# Nanobody variants against a putative single-stranded DNA binding protein

The target is a putative single-stranded DNA binding protein from Rhodymeniophycidae.

Target sequence: MNKCIFTAQIVTSPKIFYLDKIALLQMILVIPNNKKGLSSYTLSSIVKGELAKDLFNTYQKNDFIIVEGFISIKKYQVKYNHLKKFNDRIKFLRIKINQIHPTSLKIK

Starting nanobody, numbered sequentially along the chain: EVQLVESGGGLVQAGGSLRLSCVASGIVIEDLLMAWYRQPPGNERDWVATIFDELTEYADSVKGRFTVSRDNAKNTLYLQMNSLEPEDTATYYCWDAFFEIWGQGTLVTVSS

Folding the sequences together gives this model.
């Protein structure tokens, strides 16, 4: 079960797309972390349907929102060993948003 | 570090078919919103098709002739192009909405 609820900041301008008459909203989110100074987790987010249209018209870059959705963790499979001598250790977070809670904050 | 590489372009007679491939490296394409665009000689890039999960959408000029699909196991996006017309002559690019990355393109030439 990867269902989560959290506060995040929108860090890219939301983009809207229409596929087979279904609206899709894409934006990147950041989860702030206060325990060790400013550290954060970046998420790719997608929203489907009428919620996508509502969010596109309501929110913008830099706004804070409370999101509910399903998180996937993806890893990069390929590393350029000749350049960095690293393994495929980069974790990538993705969320499909099912709901935005009405108590979201906006920051100018 | 993240690359999209198109292939499968070439010279084909009108009415023919080609299958374009876009192989991704440095990123997993599963669950990404991805698209094909094309740039005819001397013109701007035109949108061709978009895919997200099972959802697809096509430009009117290619509906019924082109099919976008992907193979997550091969980390590859495809464009099947049938009933090609000379107006389909262009450099074809794949694109990813999340990183906003373009491939280098593959040239398709359709002769009459």
């Amino acid at each position: 079960m990867n269902k989560c609820i959290f506060t995040a900041q929108i860090v890219t301008s939301p983009k809207i797309f229409y596929l087979d008459k279904i609206a899709l909203l894409q934006m990147i989110l950041v989860i702030p972390n206060n325990k060790k100074g400013l550290s954060s987790y970046t998420l790719s987010s997608i929203v489907k349907g009428e919620l996508a249209k509502d969010l596109f018209n309501t929110y913008q870059k830099n706004d804070f929102i409370i999101v509910e959705g399903f998180i996937s963790i993806k890893k990069y499979q390929v590393k350029y060993n000749h350049l960095k001598k690293f393994n495929d250790r980069i974790k990538f977070l993705r969320i499909k948003i099912n709901q935005i809670h009405p108590t979201s904050l906006k920051i100018k | 570090e993240v690359q999209l590489v198109e292939s499968g372009g070439g010279l084909v007679q009108a009415g023919g078919s080609l299958r374009l491939s876009c192989v991704a490296s440095g990123i997993v394409i599963e669950d990404l919103l991805m698209a094909w665009y094309r740039q005819p000689p001397g013109n701007e890039r035109d949108w061709v098709a978009t895919i997200f999960d099972e959802l697809t959408e096509y430009a009117d000029s290619v509906k019924g002739r082109f099919t976008v699909s992907r193979d997550n196991a091969k980390n590859t996006l495809y464009l099947q192009m049938n009933s090609l017309e000379p107006e389909d002559t262009a450099t074809y690019y794949c694109w990813d909405a999340f990183f906003e990355i373009w491939g280098q393109g593959t040239l398709v030439t359709v002769s009459s």

All structures and outcomes here come from computation, and none is measured.

## The CDR loops

The first variant is L55I, in the binder's CDR2. The starting design cannot be placed reliably on the target, so L55 has no assignable partners. Predicted affinity is lower. The variant's placement is also uncertain, leaving no contacts to explain the drop, and the starting design remains the incumbent.

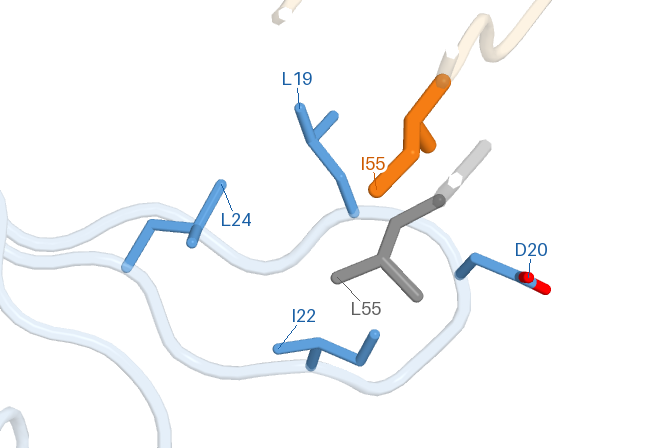
L55I near target L19, D20, I22 and L24, with the old side chain gray, the new one orange and target residues blue. In every panel, a dashed line is a polar contact in that particular model; the discussion ignores those that don't recur across predictions.

E57L replaces a CDR2 glutamate, likewise without defined partners, with a nonpolar side chain. This variant also has lower predicted affinity and is set aside. No dependable binding geometry emerges to suggest why.

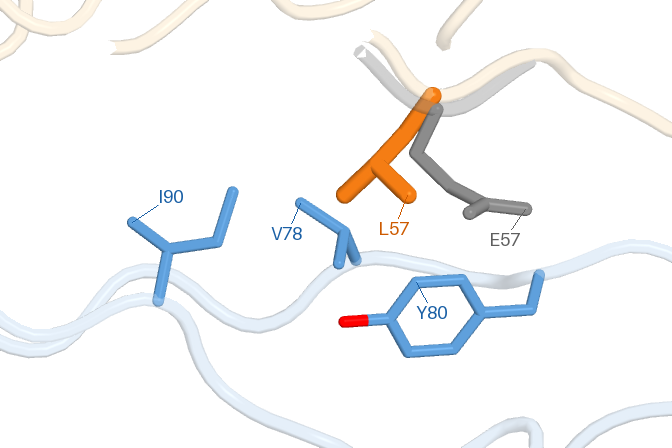
E57L near target V78, Y80 and I90, with the old binder laid onto the new pose.

L33I moves the branch point of a CDR1 leucine whose contacts are unresolved. Predicted affinity is higher, and the variant becomes the incumbent. The nanobody now takes a defined position, with I33 resting against target F17, L24 and I46, a hydrophobic patch on the strands. Leucine and isoleucine are alike in size and hydrophobicity, so the gain probably reflects shape.

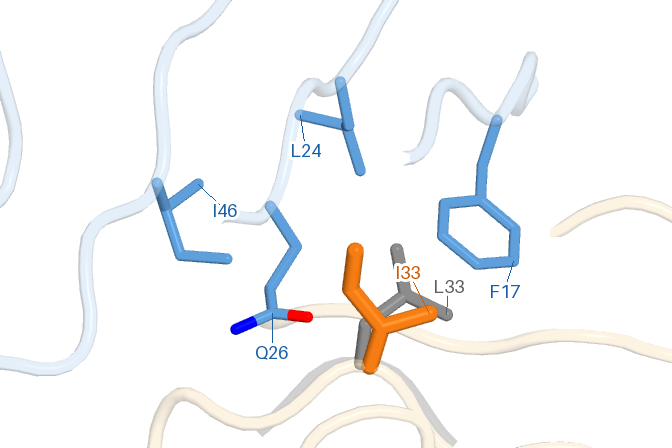
L33I with target F17, L24, Q26 and I46.

In CDR3, F98L removes an aromatic ring that lies against target I28 and S44. The result is higher predicted affinity, so L98 joins I33 in the incumbent. The leucine keeps both partners and adds target Q26 and M27, suggesting that a smaller, branched side chain settles more closely onto this strand. CDR1 also rearranges. Binder D31 gains a backbone hydrogen bond to target Q26 and a salt bridge to target R94, while binder V28, E30 and L32 lose contacts with that arginine.

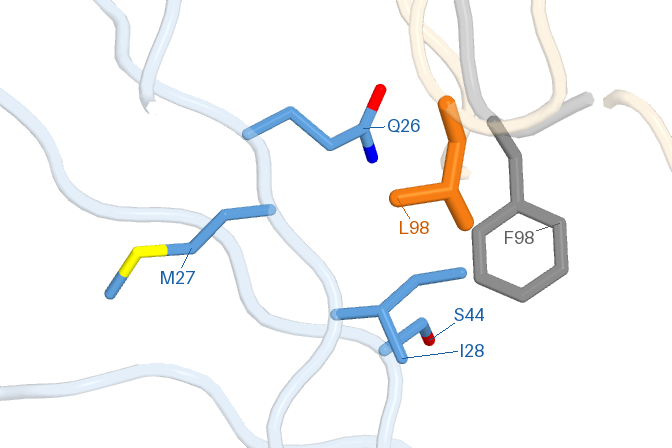
F98L beside target Q26, M27, I28 and S44.

## CDR2 and binder position 33

L55I returns on the new incumbent, where L55 touches target L19 and I22. Predicted affinity comes out lower, and leucine stays. I55 reaches only L19 of that pair. Elsewhere, some new CDR1 contacts form, but binder D31 loses its salt bridge to target R94 and binder I33 parts from target I46. Branching next to the backbone may leave position 55 less able to span its partners.

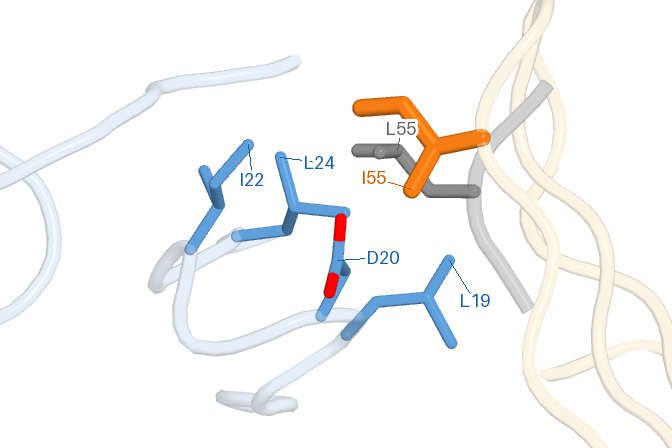
L55I alongside target L19, D20, I22 and L24.

L55E puts a carboxylate in place of the same leucine, next to target L19 and I22. Predicted affinity is far lower, and the edit is dropped. The nanobody no longer has a reliable placement. A likely cause is the cost of stripping water from a charge beside nonpolar side chains.

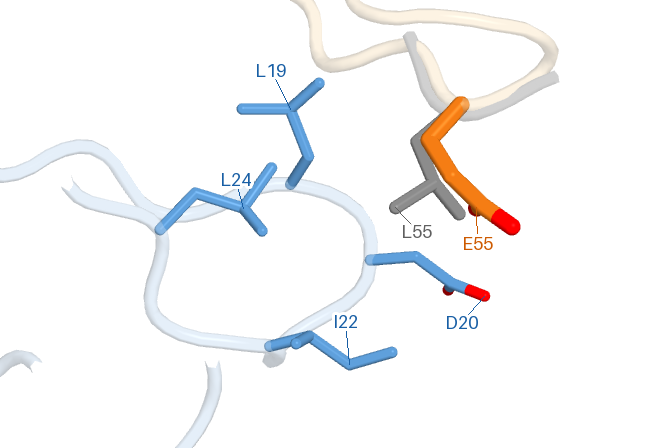
L55E with target L19, D20, I22 and L24.

F52W enlarges a CDR2 ring that contacts target L24 and I46. Predicted affinity is essentially unchanged, so the incumbent keeps F52. Tryptophan holds both contacts and extends to target K48, while binder D31 loses a salt bridge to target K74 and binder F99 loses touch with target F92. The site seems to have room for the larger ring, with gains and losses perhaps cancelling.

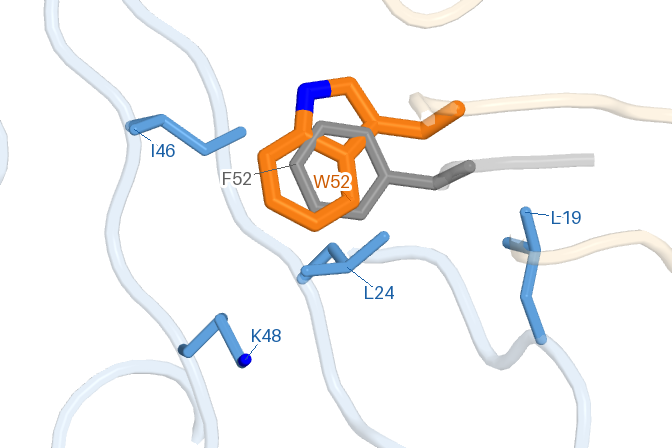
F52W near target L19, L24, I46 and K48.

I33Q introduces an amide where isoleucine meets target F17, L24, Q26 and I46 and hydrogen-bonds through its backbone to that Q26. The variant is far lower in predicted affinity and is discarded. Its position on the target becomes uncertain. Glutamine is polar and flexible, and probably cannot replace a compact hydrocarbon on this mostly nonpolar patch.

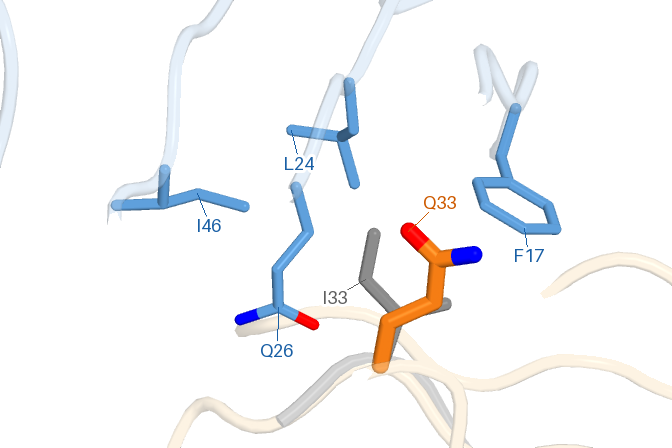
I33Q laid onto the earlier design's pose, with target F17, L24, Q26 and I46.

F52Y/D53E changes adjacent CDR2 residues: F52 leans on target L24 and I46, while D53 has no consistent partner. Together the edits give higher predicted affinity, and both are carried forward. Y52 preserves the ring's contacts and adds a hydrogen bond to target R94. E53 forms salt bridges with target K48, R94 and K96, plausibly because its extra methylene brings the charge within reach. Neither edit is tested alone, so the gain belongs to the pair.

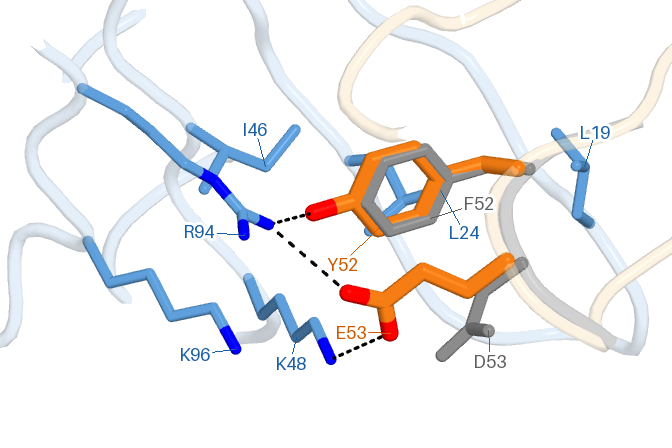
F52Y/D53E among target L19, L24, I46, K48, R94 and K96.

The next variant is L55F/E57S/E100D. In the incumbent, L55 touches target L19 and I22, E57 lies against target L19 and hydrogen-bonds to the backbone of target D20, and E100 in CDR3 pairs with target K15. Predicted affinity is lower, and none of the edits is kept. F55 retains leucine's partners and adds target D20, and D100 keeps the salt bridge. S57 still touches target L19 but lacks the hydrogen bond. That loss may matter, although it cannot be separated from the effects of the bulkier ring or the shorter acid.

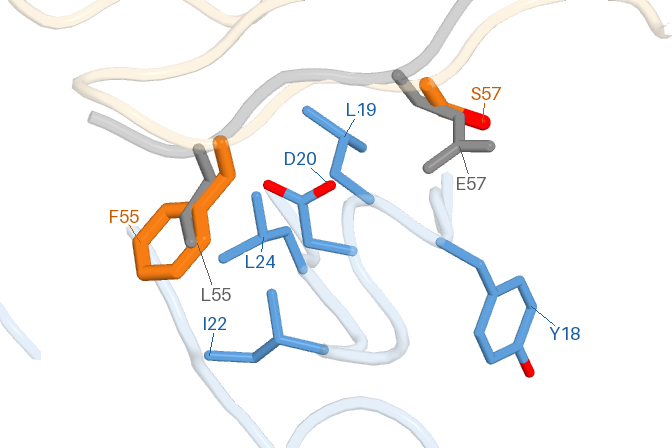
The L55F/E57S edits with target Y18, L19, D20, I22 and L24.

## CDR3 and CDR1

L98Y places a ring where leucine contacts target Q26, M27, I28, S44 and F92. With predicted affinity lower, the incumbent stands. Y98 loses target Q26 and M27, and binder D31 gives up its backbone hydrogen bond to target Q26 and its salt bridge to target R94. This largely reverses the changes seen with F98L, supporting the idea that an aromatic ring fits less well here and disturbs CDR1.

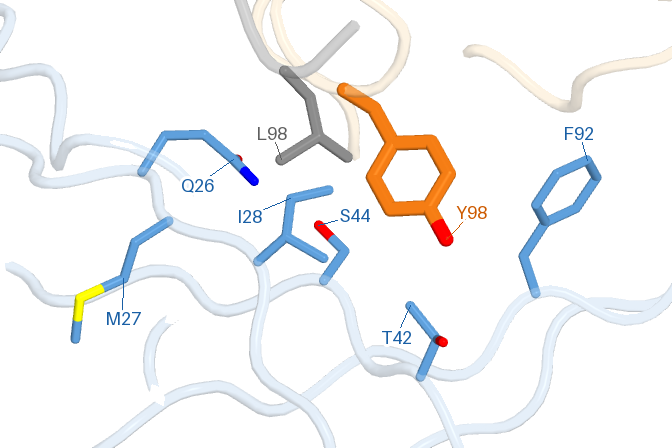
L98Y beside target Q26, M27, I28, T42, S44 and F92.

D31E/L98F/E100K spans both loops. Binder D31 forms salt bridges with target K74 and R94 and a backbone hydrogen bond to target Q26, L98 occupies the site around target I28, and E100 pairs with target K15. Predicted affinity is far lower, so the whole set is rejected. E31 keeps its salt bridges, but its backbone bond moves to target R94. F98 touches only target Q26 and S44, and K100 finds no lasting partner. Binder I33 also separates from target Q26, and binder F99 from target I28. A poorly fitting ring and repulsion between K100 and target K15 could both contribute, but no single edit can be blamed.

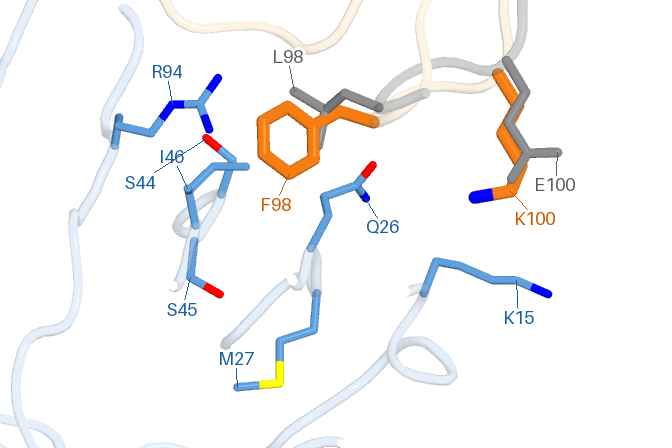
The L98F/E100K edits with target K15, Q26, M27, S44, S45, I46 and R94.

V28E/L32E/E100D adds acids to CDR1 and shortens one in CDR3. Beforehand, V28 only grazes target K75 and Y76, L32 brushes target Q26, and E100 has its salt bridge to target K15. Higher predicted affinity makes this variant the incumbent. E32 forms salt bridges with target K74 and R94, and both rests against and hydrogen-bonds to target Y76. The E28 backbone bonds to target K74, while D100 has only marginal contact with target K15.

Binder E1 and V2 also gain main-chain hydrogen bonds with target Q77, although binder D31 loses some contacts, including its salt bridge to target K74. Replacing a little-used leucine with an acid beside basic residues is a plausible source of the gain, but the edits are not isolated.

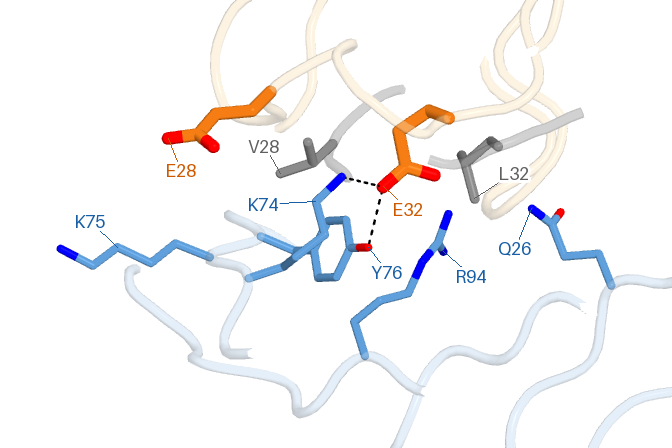
The V28E/L32E edits near target Q26, K74, K75, Y76 and R94.

A97D adds charge to a CDR3 position where alanine sits against target F17 and makes a backbone hydrogen bond to target K15. Predicted affinity is lower, and alanine is retained. D97 still touches target F17 and trades the backbone bond for a salt bridge to the same lysine. Meanwhile, binder E32 loses its hold on target Y76, and binder V2 its bond to target Q77. The new ion pair apparently fails to repay those losses or the cost of placing a carboxylate against a nonpolar ring.

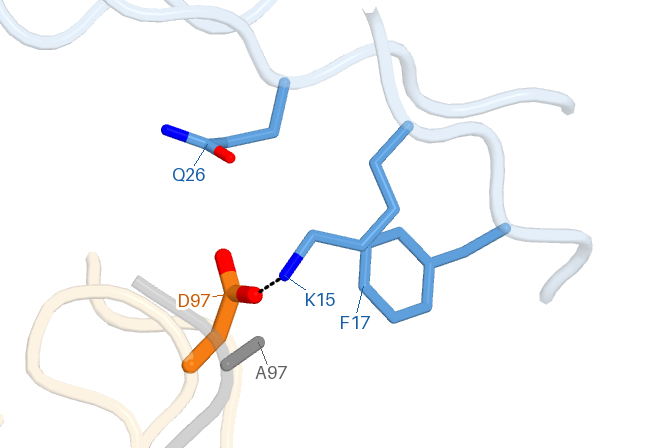
A97D with target K15, F17 and Q26.

E30Y replaces a CDR1 glutamate whose backbone hydrogen-bonds to target K74. Predicted affinity stays about level, and the edit is not adopted. Y30 makes only glancing contact with that lysine. Binder D31 regains a salt bridge to target K74 but loses one to target K96, and binder E53 loses its pairing with target K48. The side chain at position 30 seems to matter little, consistent with a contact made through the backbone.

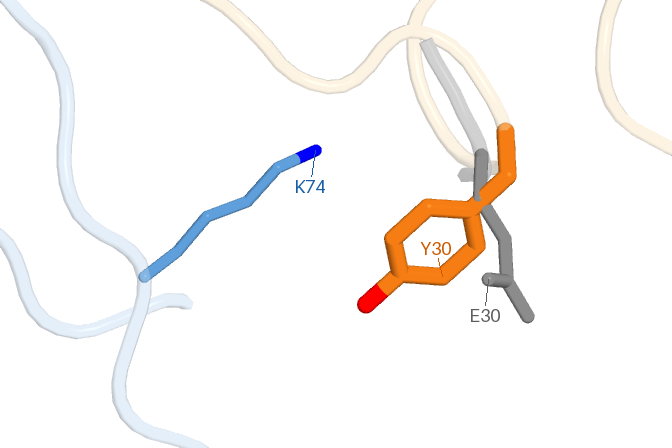
E30Y next to target K74.

I33T puts a smaller, hydroxyl-bearing residue where isoleucine contacts target F17, L24, Q26 and I46. Predicted affinity is far lower, and I33 stays. Threonine keeps target F17 and hydrogen-bonds to target Q26, but no longer reaches target L24 or I46. The binder's N-terminal bonds to target Q77 also disappear. Because threonine shares isoleucine's β-branching, branching alone appears insufficient without the nonpolar bulk to cover the patch.

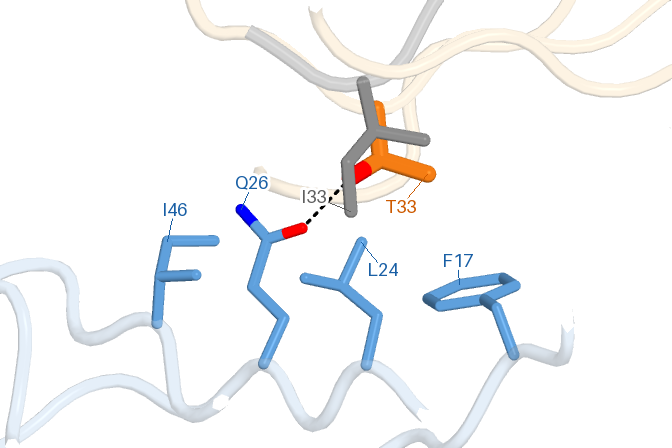
I33T among target F17, L24, Q26 and I46.

## The whole interface

The best design overall carries V28E/L32E/I33/F52Y/D53E/F98L/E100D, where I33 comes from the L33I edit. Its modelled interface is well defined, and its predicted affinity is far higher than that of the start.

Final sequence: EVQLVESGGGLVQAGGSLRLSCVASGIEIEDEIMAWYRQPPGNERDWVATIYEELTEYADSVKGRFTVSRDNAKNTLYLQMNSLEPEDTATYYCWDALFDIWGQGTLVTVSS

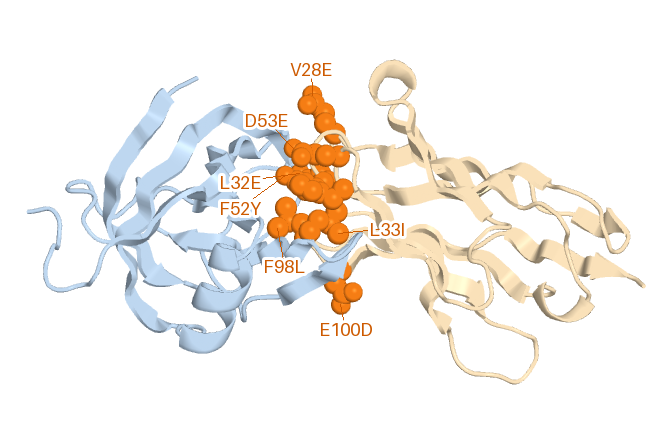
The final complex, with the target pale blue, the binder pale orange and the side chains that differ from the start as orange spheres.

The predictions favor a closely fitted hydrophobic center on the target's strands. At binder position 33 they prefer isoleucine, which covers target F17, L24 and I46. They prefer leucine at 55, against target L19 and I22, and at 98, against target Q26, I28 and S44. An aromatic ring at 52 meets target L24 and I46 with some latitude in size, while alanine at 97 sits against target F17.

Around that center, the predictions favor acids that reach target K48, K74, R94 and K96. Binder D31, E32, E53 and E54 fill this role, although the support for E32 and E53 comes from combined edits. Backbone hydrogen bonds from the binder's N terminus to target Q77, and a hydrogen bond from binder E57 to the backbone of target D20, extend the modelled interface.

The predictions disfavor polar side chains at binder position 33, glutamate or isoleucine at 55, aromatic rings at 98 and aspartate at 97. Lysine at 100, near target K15, is also suspect. Negative charge is best placed beside the target's lysines and arginine, where it does not intrude on the nonpolar contacts.